Mutating an antibody Fv against an HPt domain-containing protein

The target is an HPt domain-containing protein from Anaerolineae.

Target sequence: MIIDPSALESYREIMGDEADEFIADILETYLSDSINLLATLDEALSSGSVDKFVRAAHTLKSTSATVGAQQVSSLAANLEKRGQSENLSDLASDTVQIRKEYEQAAAQLKELFL

Starting Fv, numbered sequentially along each chain: VH: DVQLQESGPSLVKPSQTLSLTCSVTGDYKSRLLMSWIRKFPGNRLEYMGYVRISGKAKYNPSLKSRISITRDTSKNQYYLDLNSVTTEDTATYYCANLGMDYWGQGTLVTVSA VL: DIVLTQSPATLSVTPGNSVSLSCRASQSIGRSLHWYQQKSHESPRLLIKFASELVSGIPSRFSGSGSGTDFTLSINSVETEDFGMYFCQQNKSLPWTFGGGTKLEIK

This is the structural model for those sequences.
């Protein structure tokens, strides 16, 4: 399961009449922001910026969990933890992997909710 | 597993801006979207509003354009600003998640000359 | 705004007796009505969600019923720890609103 649909569907109970607009806003924001966060991970690897890498990974972990993209969230959590060791040199293949997982998650989110 | 705590001044003068912070601590796995609620003397509760992930906010029309709710996701902090306060804004202010099953302790803010 | 009217404002009860608290909505809200308890110097505590769903960890002496505009919170055999304020709250339509509260006090 690429997407846990209950993550966004749970907002229908919380938001009442606002639910459709609220869910669409969350998803559109996630899709837009994730492109920038993935680019930031790549840039931080190139520049050796541990701080940028860890912050981008942290944000991607949290926002992916919110939309039910569990695999992306787990990979981001792993990148955050390993980035805190201040050695970024062995993480390049992992950023390729998380981008691939994101693309799969984004496609399914669009199919399920848009 | 998560804790919410409000912080800010306990006394604000009329016409000033009331500014509060809600800090989220505990399990970082929880993603919370936050609301602000206030309780007036006399036990009346008022839902003030919330901020979305996009940064867009929804506010109670009773507060008109005096209210701003914002967030800093890197610090896990949420902010309430209420402009042009009067003594009628004296209340206990709470942050809570959107589902309102997690609440902060509340902070009493008195508006007085 | 959807107005929630709670009655009575104060309810005096001897521990061991049962009580019912009323909440009436100014328009239909389906089952989008929730009940909170607030004791002195504490934050609100969610008891019942969606009119009748008991929240995990809440004693089974609490129950809720109703739909549309008329809702009831019932406490079977009130215990001394139950005294305090009770609020209903709706999440059907923004702004979300609370009732004026019922104070449950010892007789």
């Amino acid at each position: 399961m690429i997407i846990d649909p209950s993550a966004l569907e749970s907002y229908r109970e919380i938001m009442g009449d606002e639910a459709d607009e609220f869910i669409a806003d969350i998803l559109e924001t996630y899709l837009s922001d994730s492109i920038n966060l993935l680019a930031t991970l790549d840039e931080a690897l190139s520049s050796g910026s541990v701080d940028k890498f860890v912050r981008a990974a942290h944000t991607l972990k949290s926002t992916s969990a919110t939309v039910g993209a569990q695999q992306v969230s787990s990979l981001a959590a792993n990148l955050e933890k390993r980035g805190q060791s201040e050695n970024l040199s062995d993480l390049a293949s992992d950023t390729v992997q998380i981008r691939k997982e994101y693309e799969q998650a984004a496609a399914q989110l669009k199919e399920l909710f848009l | 597993d998560v804790q919410l705590q409000e912080s800010g001044p306990s006394l604000v003068k009329p016409s000033q801006t009331l500014s509060l912070t809600c800090s989220v601590t505990g399990d970082y796995k929880s993603r919370l979207l936050m609301s602000w609620i206030r309780k007036f003397p006399g036990n009346r509760l008022e839902y003030m509003g919330y901020v979305r992930i996009s940064g867009k906010a929804k506010y109670n029309p009773s507060l008109k354009s005096r209210i701003s709710i914002t967030r800093d996701t890197s610090k896990n902090q949420y902010y309430l600003d209420l402009n042009s306060v009067t003594t009628e804004d004296t209340a206990t202010y709470y942050c809570a998640n959107l589902g309102m099953d997690y609440w902060g302790q509340g902070t009493l803010v008195t508006v007085s000359a | 705004d959807i107005v929630l009217t709670q009655s009575p404002a104060t309810l005096s009860v001897t521990p061991g007796n049962s009580v019912s608290l009323s909440c009436r909505a100014s328009q239909s809200i389906g089952r989008s009505l929730h009940w909170y308890q607030q004791k002195s110097h504490e934050s609100p505590r969610l008891l019942i969600k969606f009119a009748s769903e008991l929240v995990s960890g809440i004693p089974s002496r609490f129950s809720g019923s109703g739909s549309g505009t008329d809702f009831t919170l019932s406490i079977n055999s009130v215990e001394t720890e139950d005294f305090g304020m009770y609020f209903c709250q709706q999440n059907k339509s923004l702004p979300w609103t609370f009732g004026g509260g019922t104070k449950l006090e010892i007789k």

All structures and binding changes here are computed predictions, not experimental observations.

The first mutant combines heavy Y28R and R31E with light L94F and W96F, and is predicted to bind about as strongly as the starting design, which remains the baseline. Heavy R31 hydrogen-bonds to target S62 and rests against T63 and T66, whereas glutamate makes no lasting contact. Heavy position 28 stays off the target. The new light-chain phenylalanines keep target E18 and M15 but let go of I14. The contacts don't explain why these losses cost so little.

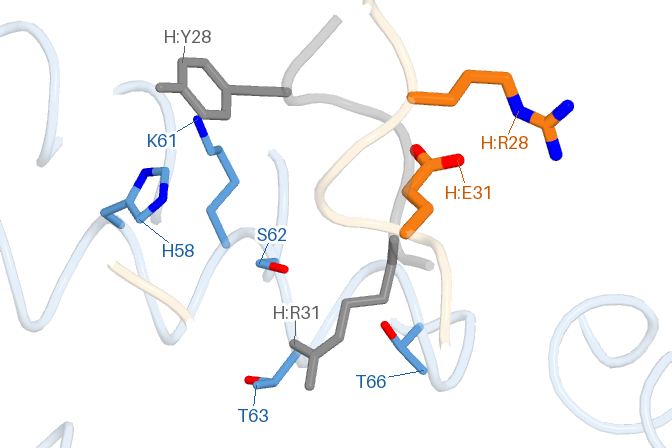
Heavy R31E and Y28R near target S62, T63 and T66, with old side chains in gray, new ones in orange and target residues in blue. Only one of the repeated predictions is pictured each time, with dashes for its possible hydrogen bonds; a bond that most other predictions lack is treated as absent in the text.

The heavy K58N variant brings no real predicted gain or loss. The lysine in CDR-H2 forms a salt bridge with target E18, and the shorter, neutral asparagine offers no replacement. That bridge seems to add little, perhaps because water competes for both charges.

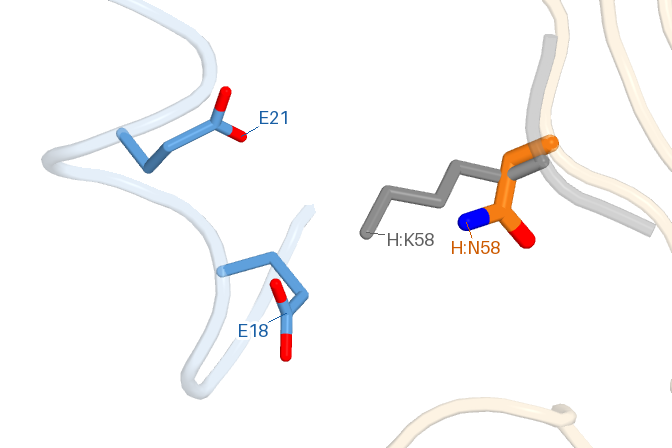
Heavy K58N with target E18 and E21.

Heavy I53V is worth a look: it improves predicted binding and becomes the baseline. Valine keeps isoleucine's contacts with target I26 and T29, and the backbone at heavy 53 and 54 now hydrogen-bonds to target D25. Heavy R52 also gains a salt bridge to target E18, while a few packing contacts fade. The smaller side chain plausibly lets CDR-H2 settle closer to the helix.

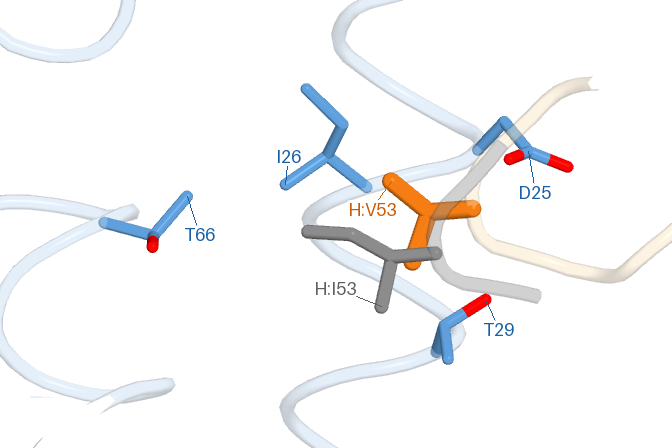
Heavy I53V with target D25, I26 and T29.

With heavy R31S, L33F and V53I plus light S93G, predicted affinity falls. Heavy F33 reaches beyond leucine's partner, target F22, to Y11, I26 and T66, and heavy R31 and light S93 had only faint contacts to lose. But with isoleucine back at heavy 53, the backbone hydrogen bonds to target D25 disappear. That reversal is a likely contributor, though it isn't isolated here.

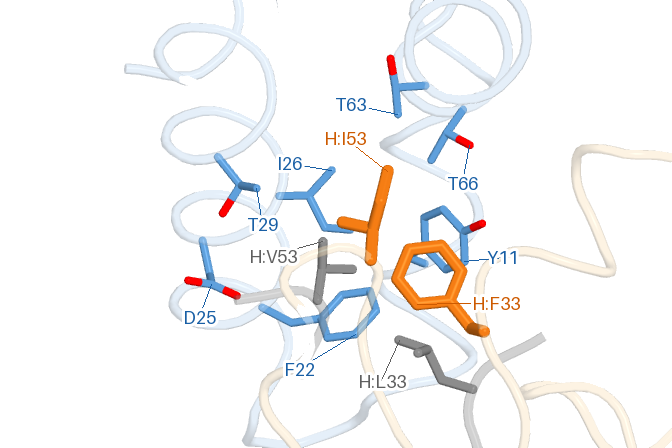
Heavy V53I and L33F with target Y11, F22, D25, I26 and T66.

Next comes light F50Y, which is predicted to bind about as strongly as the baseline. Either ring lies against target E13 from CDR-L2, and the added hydroxyl finds no hydrogen-bond partner on the target.

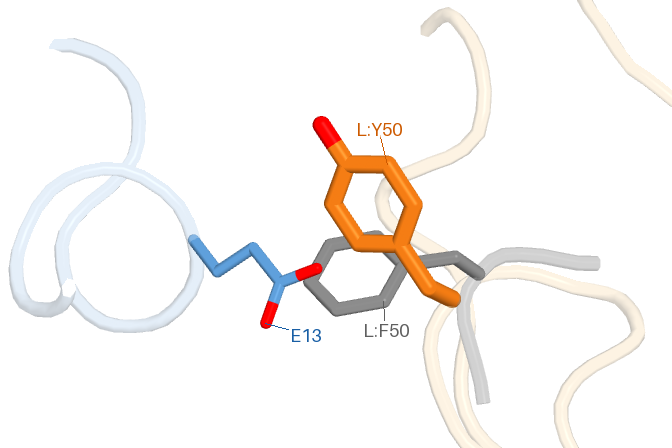
Light F50Y with target E13.

The variant with heavy R52K and S54Y plus light L94K and W96P is dropped, with far weaker predicted binding. The model cannot place it reliably, so only the old contacts offer clues. Heavy R52 pairs with target E18 and E21, heavy S54 bonds to D25, and light L94 and W96 touch E18 and M15. A bulky tyrosine might crowd target D25 and proline might distort CDR-L3, but no single cause stands out.

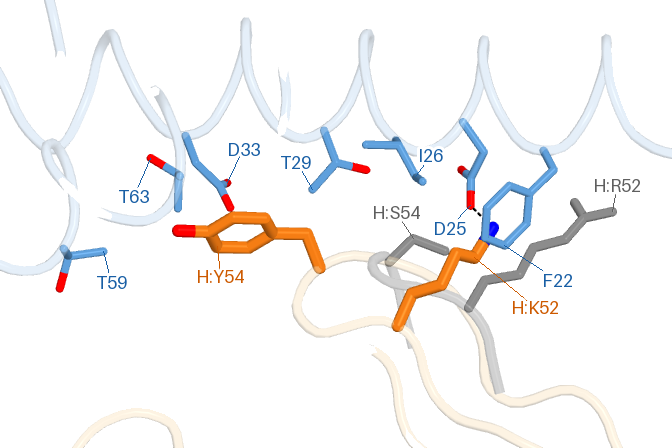
Heavy S54Y and R52K with target F22, D25, I26 and T29.

Heavy Y50H, S54D and L98Q with light L94G merit a look too: they badly impair predicted binding, and the binding mode is again uncertain. In the baseline, heavy Y50 covers target M15 and F22, and heavy L98 also meets F22. More polar replacements probably suit this greasy patch poorly, while aspartate at heavy 54 would face the like charge of target D25.

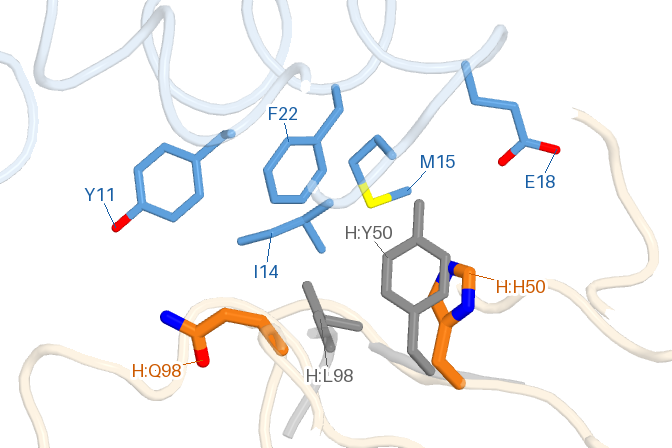
Heavy L98Q and Y50H with target Y11, I14, M15 and F22.

For heavy Y28F, S30Y, R52Y and G99V, predicted affinity improves, and all four mutations enter the baseline. Heavy Y52 gives up arginine's salt bridges but still lies against target E21, F22 and D25. Heavy F28 newly reaches target T63, and V99 in CDR-H3 fits against I14, which glycine only grazed. Heavy Y30 stays off the target. Unmutated heavy L32 now nestles among target Y11, F22, I26 and T66, although heavy Y50 leaves F22. Broader nonpolar packing may explain the gain, but no one mutation can take the credit.

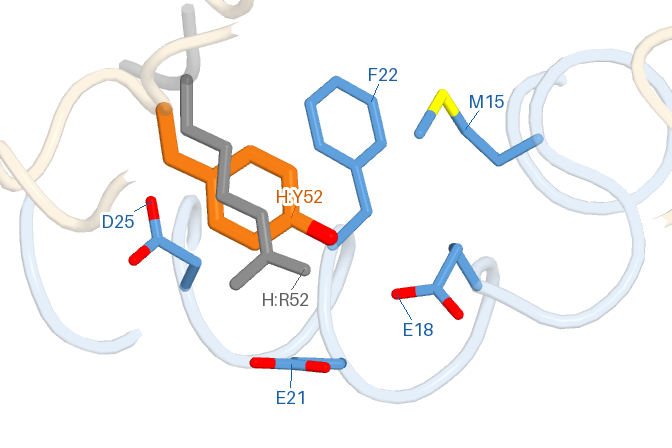
Heavy R52Y with target E18, E21, F22 and D25.

The next mutant carries heavy F28T, L33K and Y52Q plus light L94S, and is predicted to bind far more weakly than the new baseline. The antibody shifts, heavy T28 loses target T63, and heavy L32 loses Y11, F22 and I26. Light S94 still touches target E18. Heavy Q52 gains hydrogen bonds to target F22's backbone and D25, and heavy K33 gains one to Y11. These may not repay the cost of putting a charge where leucine sat against target M15 and F22.

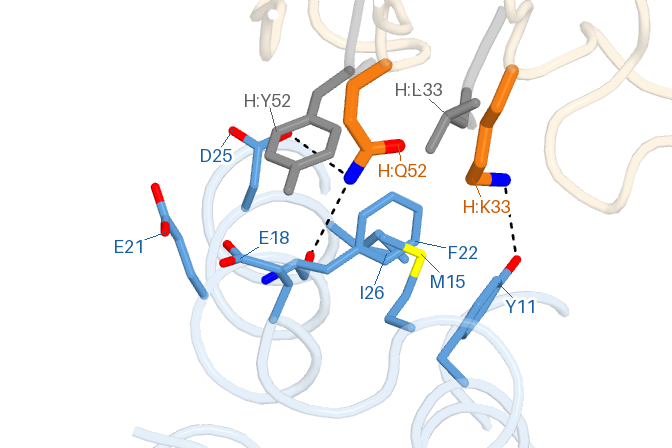
Heavy Y52Q and L33K with target Y11, M15, F22 and D25.

The variant with heavy Y52F, V53P and S54D plus light S93G is discarded, with much poorer predicted binding and no dependable placement on the target. It rewrites the CDR-H2 stretch that holds the target helix from E21 to T29. Proline may bend that loop, aspartate may repel target D25, and glycine lacks the hydroxyl of light S93, which in the baseline hydrogen-bonds to target D17.

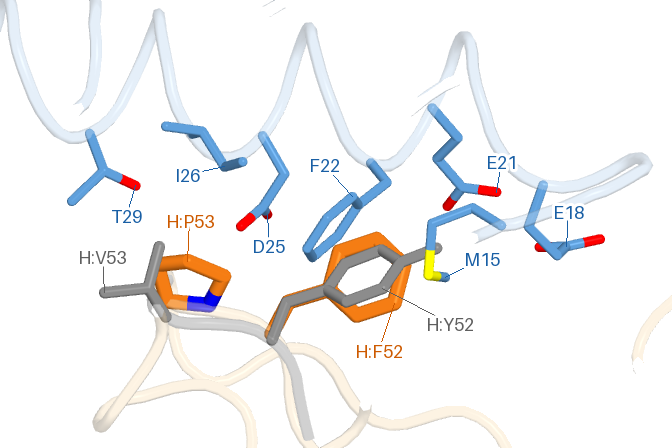
Heavy Y52F and V53P, laid onto the baseline's pose, with target E21, F22, D25, I26 and T29.

Heavy F28Q, Y50K and K58R with light F50L are worth examining: together they hardly move predicted binding. Heavy K50 turns a faint contact with target E18 into a salt bridge, while heavy R58 keeps only the bridge to E21. Heavy Q28 loses target T63, light L50 keeps E13 but loses I14, and heavy V99 picks up Y11. These trades may simply cancel.

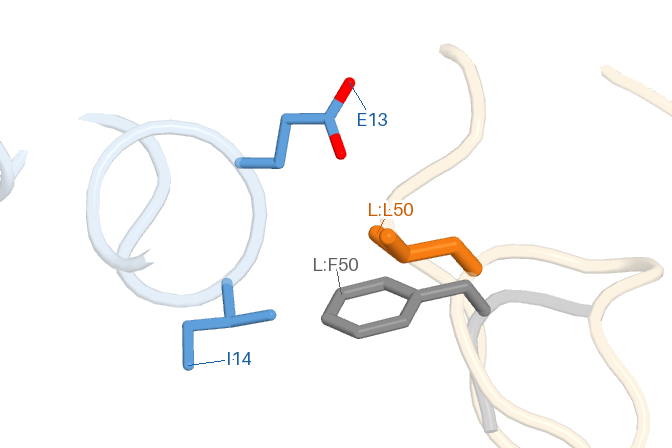
Light F50L with target E13 and I14.

Predicted affinity for heavy L33F and K58N with light F50R and L94F is reduced. Heavy F33 touches the same target M15 and F22 as leucine did. Heavy N58 forfeits the salt bridges to target E18 and E21, light R50 loses I14 without forming a bridge to E13, and light F94 only brushes E18. Light S93 also loses its bond to target D17. Since K58N alone was neutral earlier, the losses may be cumulative.

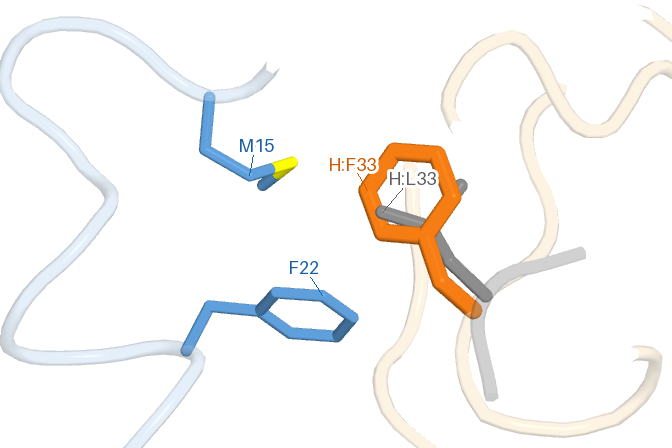
Heavy L33F with target M15 and F22.

Another mutant pairs heavy L32T, L33N and V99I with light R31N, and is predicted to bind more weakly than the baseline. Heavy T32 abandons target Y11, F22, I26 and T66, heavy N33 keeps F22 but loses M15, and light N31 loses the salt bridge to E13. Heavy I99 meets target I14 just as valine did. Small polar side chains probably cover the hydrophobic patch less well than the CDR-H1 leucines.

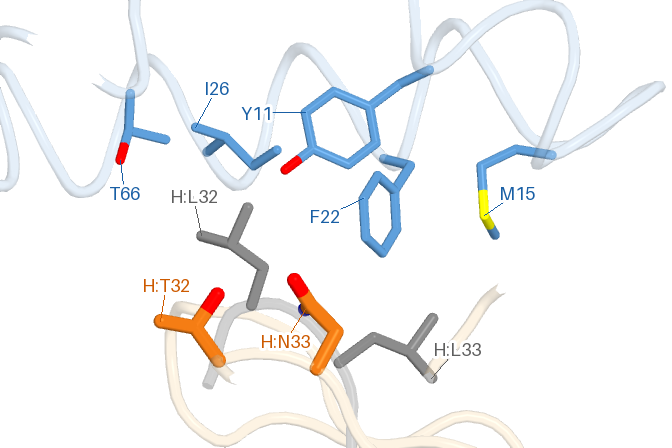
Heavy L32T and L33N with target Y11, M15, F22, I26 and T66.

The variant with heavy D27Q and Y52Q plus light E53Q and N91D comes out about even in predicted binding. Light Q53 removes a like charge near target E13, but light D91 loses the hydrogen bond to I14's backbone. Heavy D27 had little contact to lose, and Q52 retains target F22 and D25. Heavy L32 loses much of its packing, while heavy Y50 and L98 pick up target F22 and M15, perhaps compensating. Glutamine at heavy 52 therefore seems tolerable, which points suspicion for the earlier large drop toward its companions, such as heavy L33K.

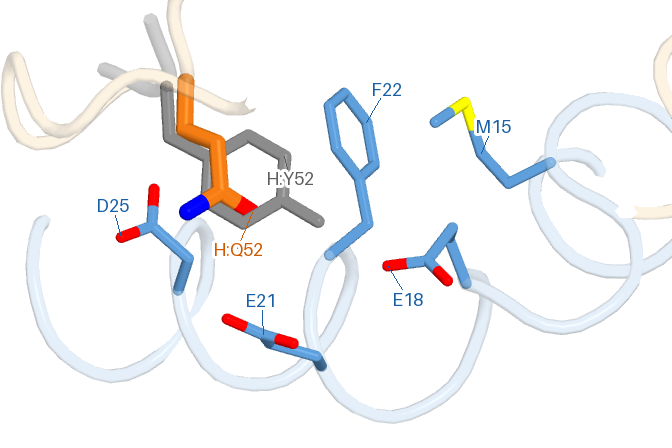
Heavy Y52Q with target E21, F22 and D25.

Heavy S54D alone deserves a look: it impairs predicted binding. Serine hydrogen-bonds to target D25 through both side chain and backbone, whereas aspartate holds no lasting contact, and heavy K56 loses its salt bridge to target E21. Repulsion between the aspartates is the likely cause, and may have contributed in both earlier mutants carrying this mutation.

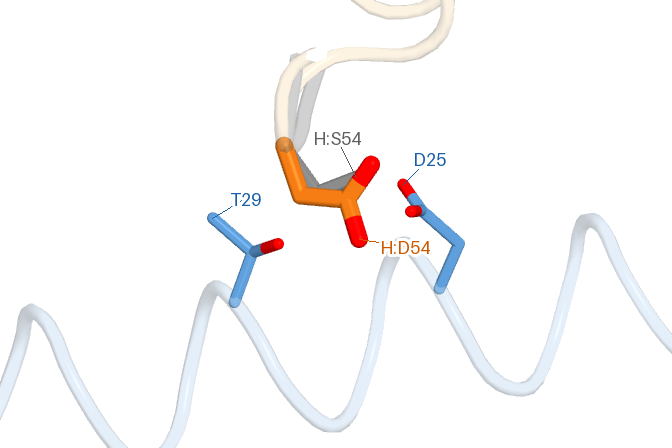
Heavy S54D with target D25 and T29.

The best design carries heavy Y28F, S30Y, R52Y, I53V and G99V with the light chain unchanged. It has a confidently modelled interface and is predicted to bind far better than the start.

Final sequence: VH: DVQLQESGPSLVKPSQTLSLTCSVTGDFKYRLLMSWIRKFPGNRLEYMGYVYVSGKAKYNPSLKSRISITRDTSKNQYYLDLNSVTTEDTATYYCANLVMDYWGQGTLVTVSA VL: DIVLTQSPATLSVTPGNSVSLSCRASQSIGRSLHWYQQKSHESPRLLIKFASELVSGIPSRFSGSGSGTDFTLSINSVETEDFGMYFCQQNKSLPWTFGGGTKLEIK

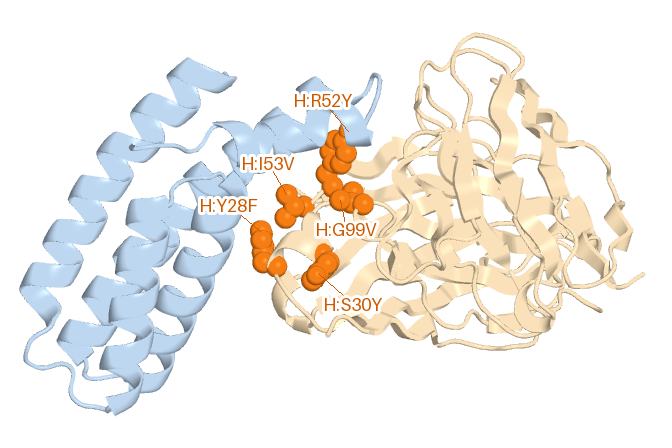
The final complex, with the target pale blue, the binder pale orange and side chains that differ from the start as orange spheres.

The predictions favor nonpolar cover for target Y11, I14, M15, F22 and I26, supplied here by leucines at heavy 32 and 33, tyrosine at heavy 52 and valine at heavy 99. Every mutant replacing heavy L33 fares worse, although none changes it alone. The clearest preferences lie at target D25, where single mutations favor valine over isoleucine at heavy 53 and serine over aspartate at heavy 54, apparently preserving close hydrogen bonds.

Around that patch, heavy K56 and K58 and light R31 and K92 offer positive charges to target E21, E18, E13 and D17, though individual salt bridges can be expendable. Light 50 accepts either phenylalanine or tyrosine. The predictions argue against an acid facing target D25 and, less firmly, against polar or charged replacements for the heavy-chain leucines and prolines in the contacting loops.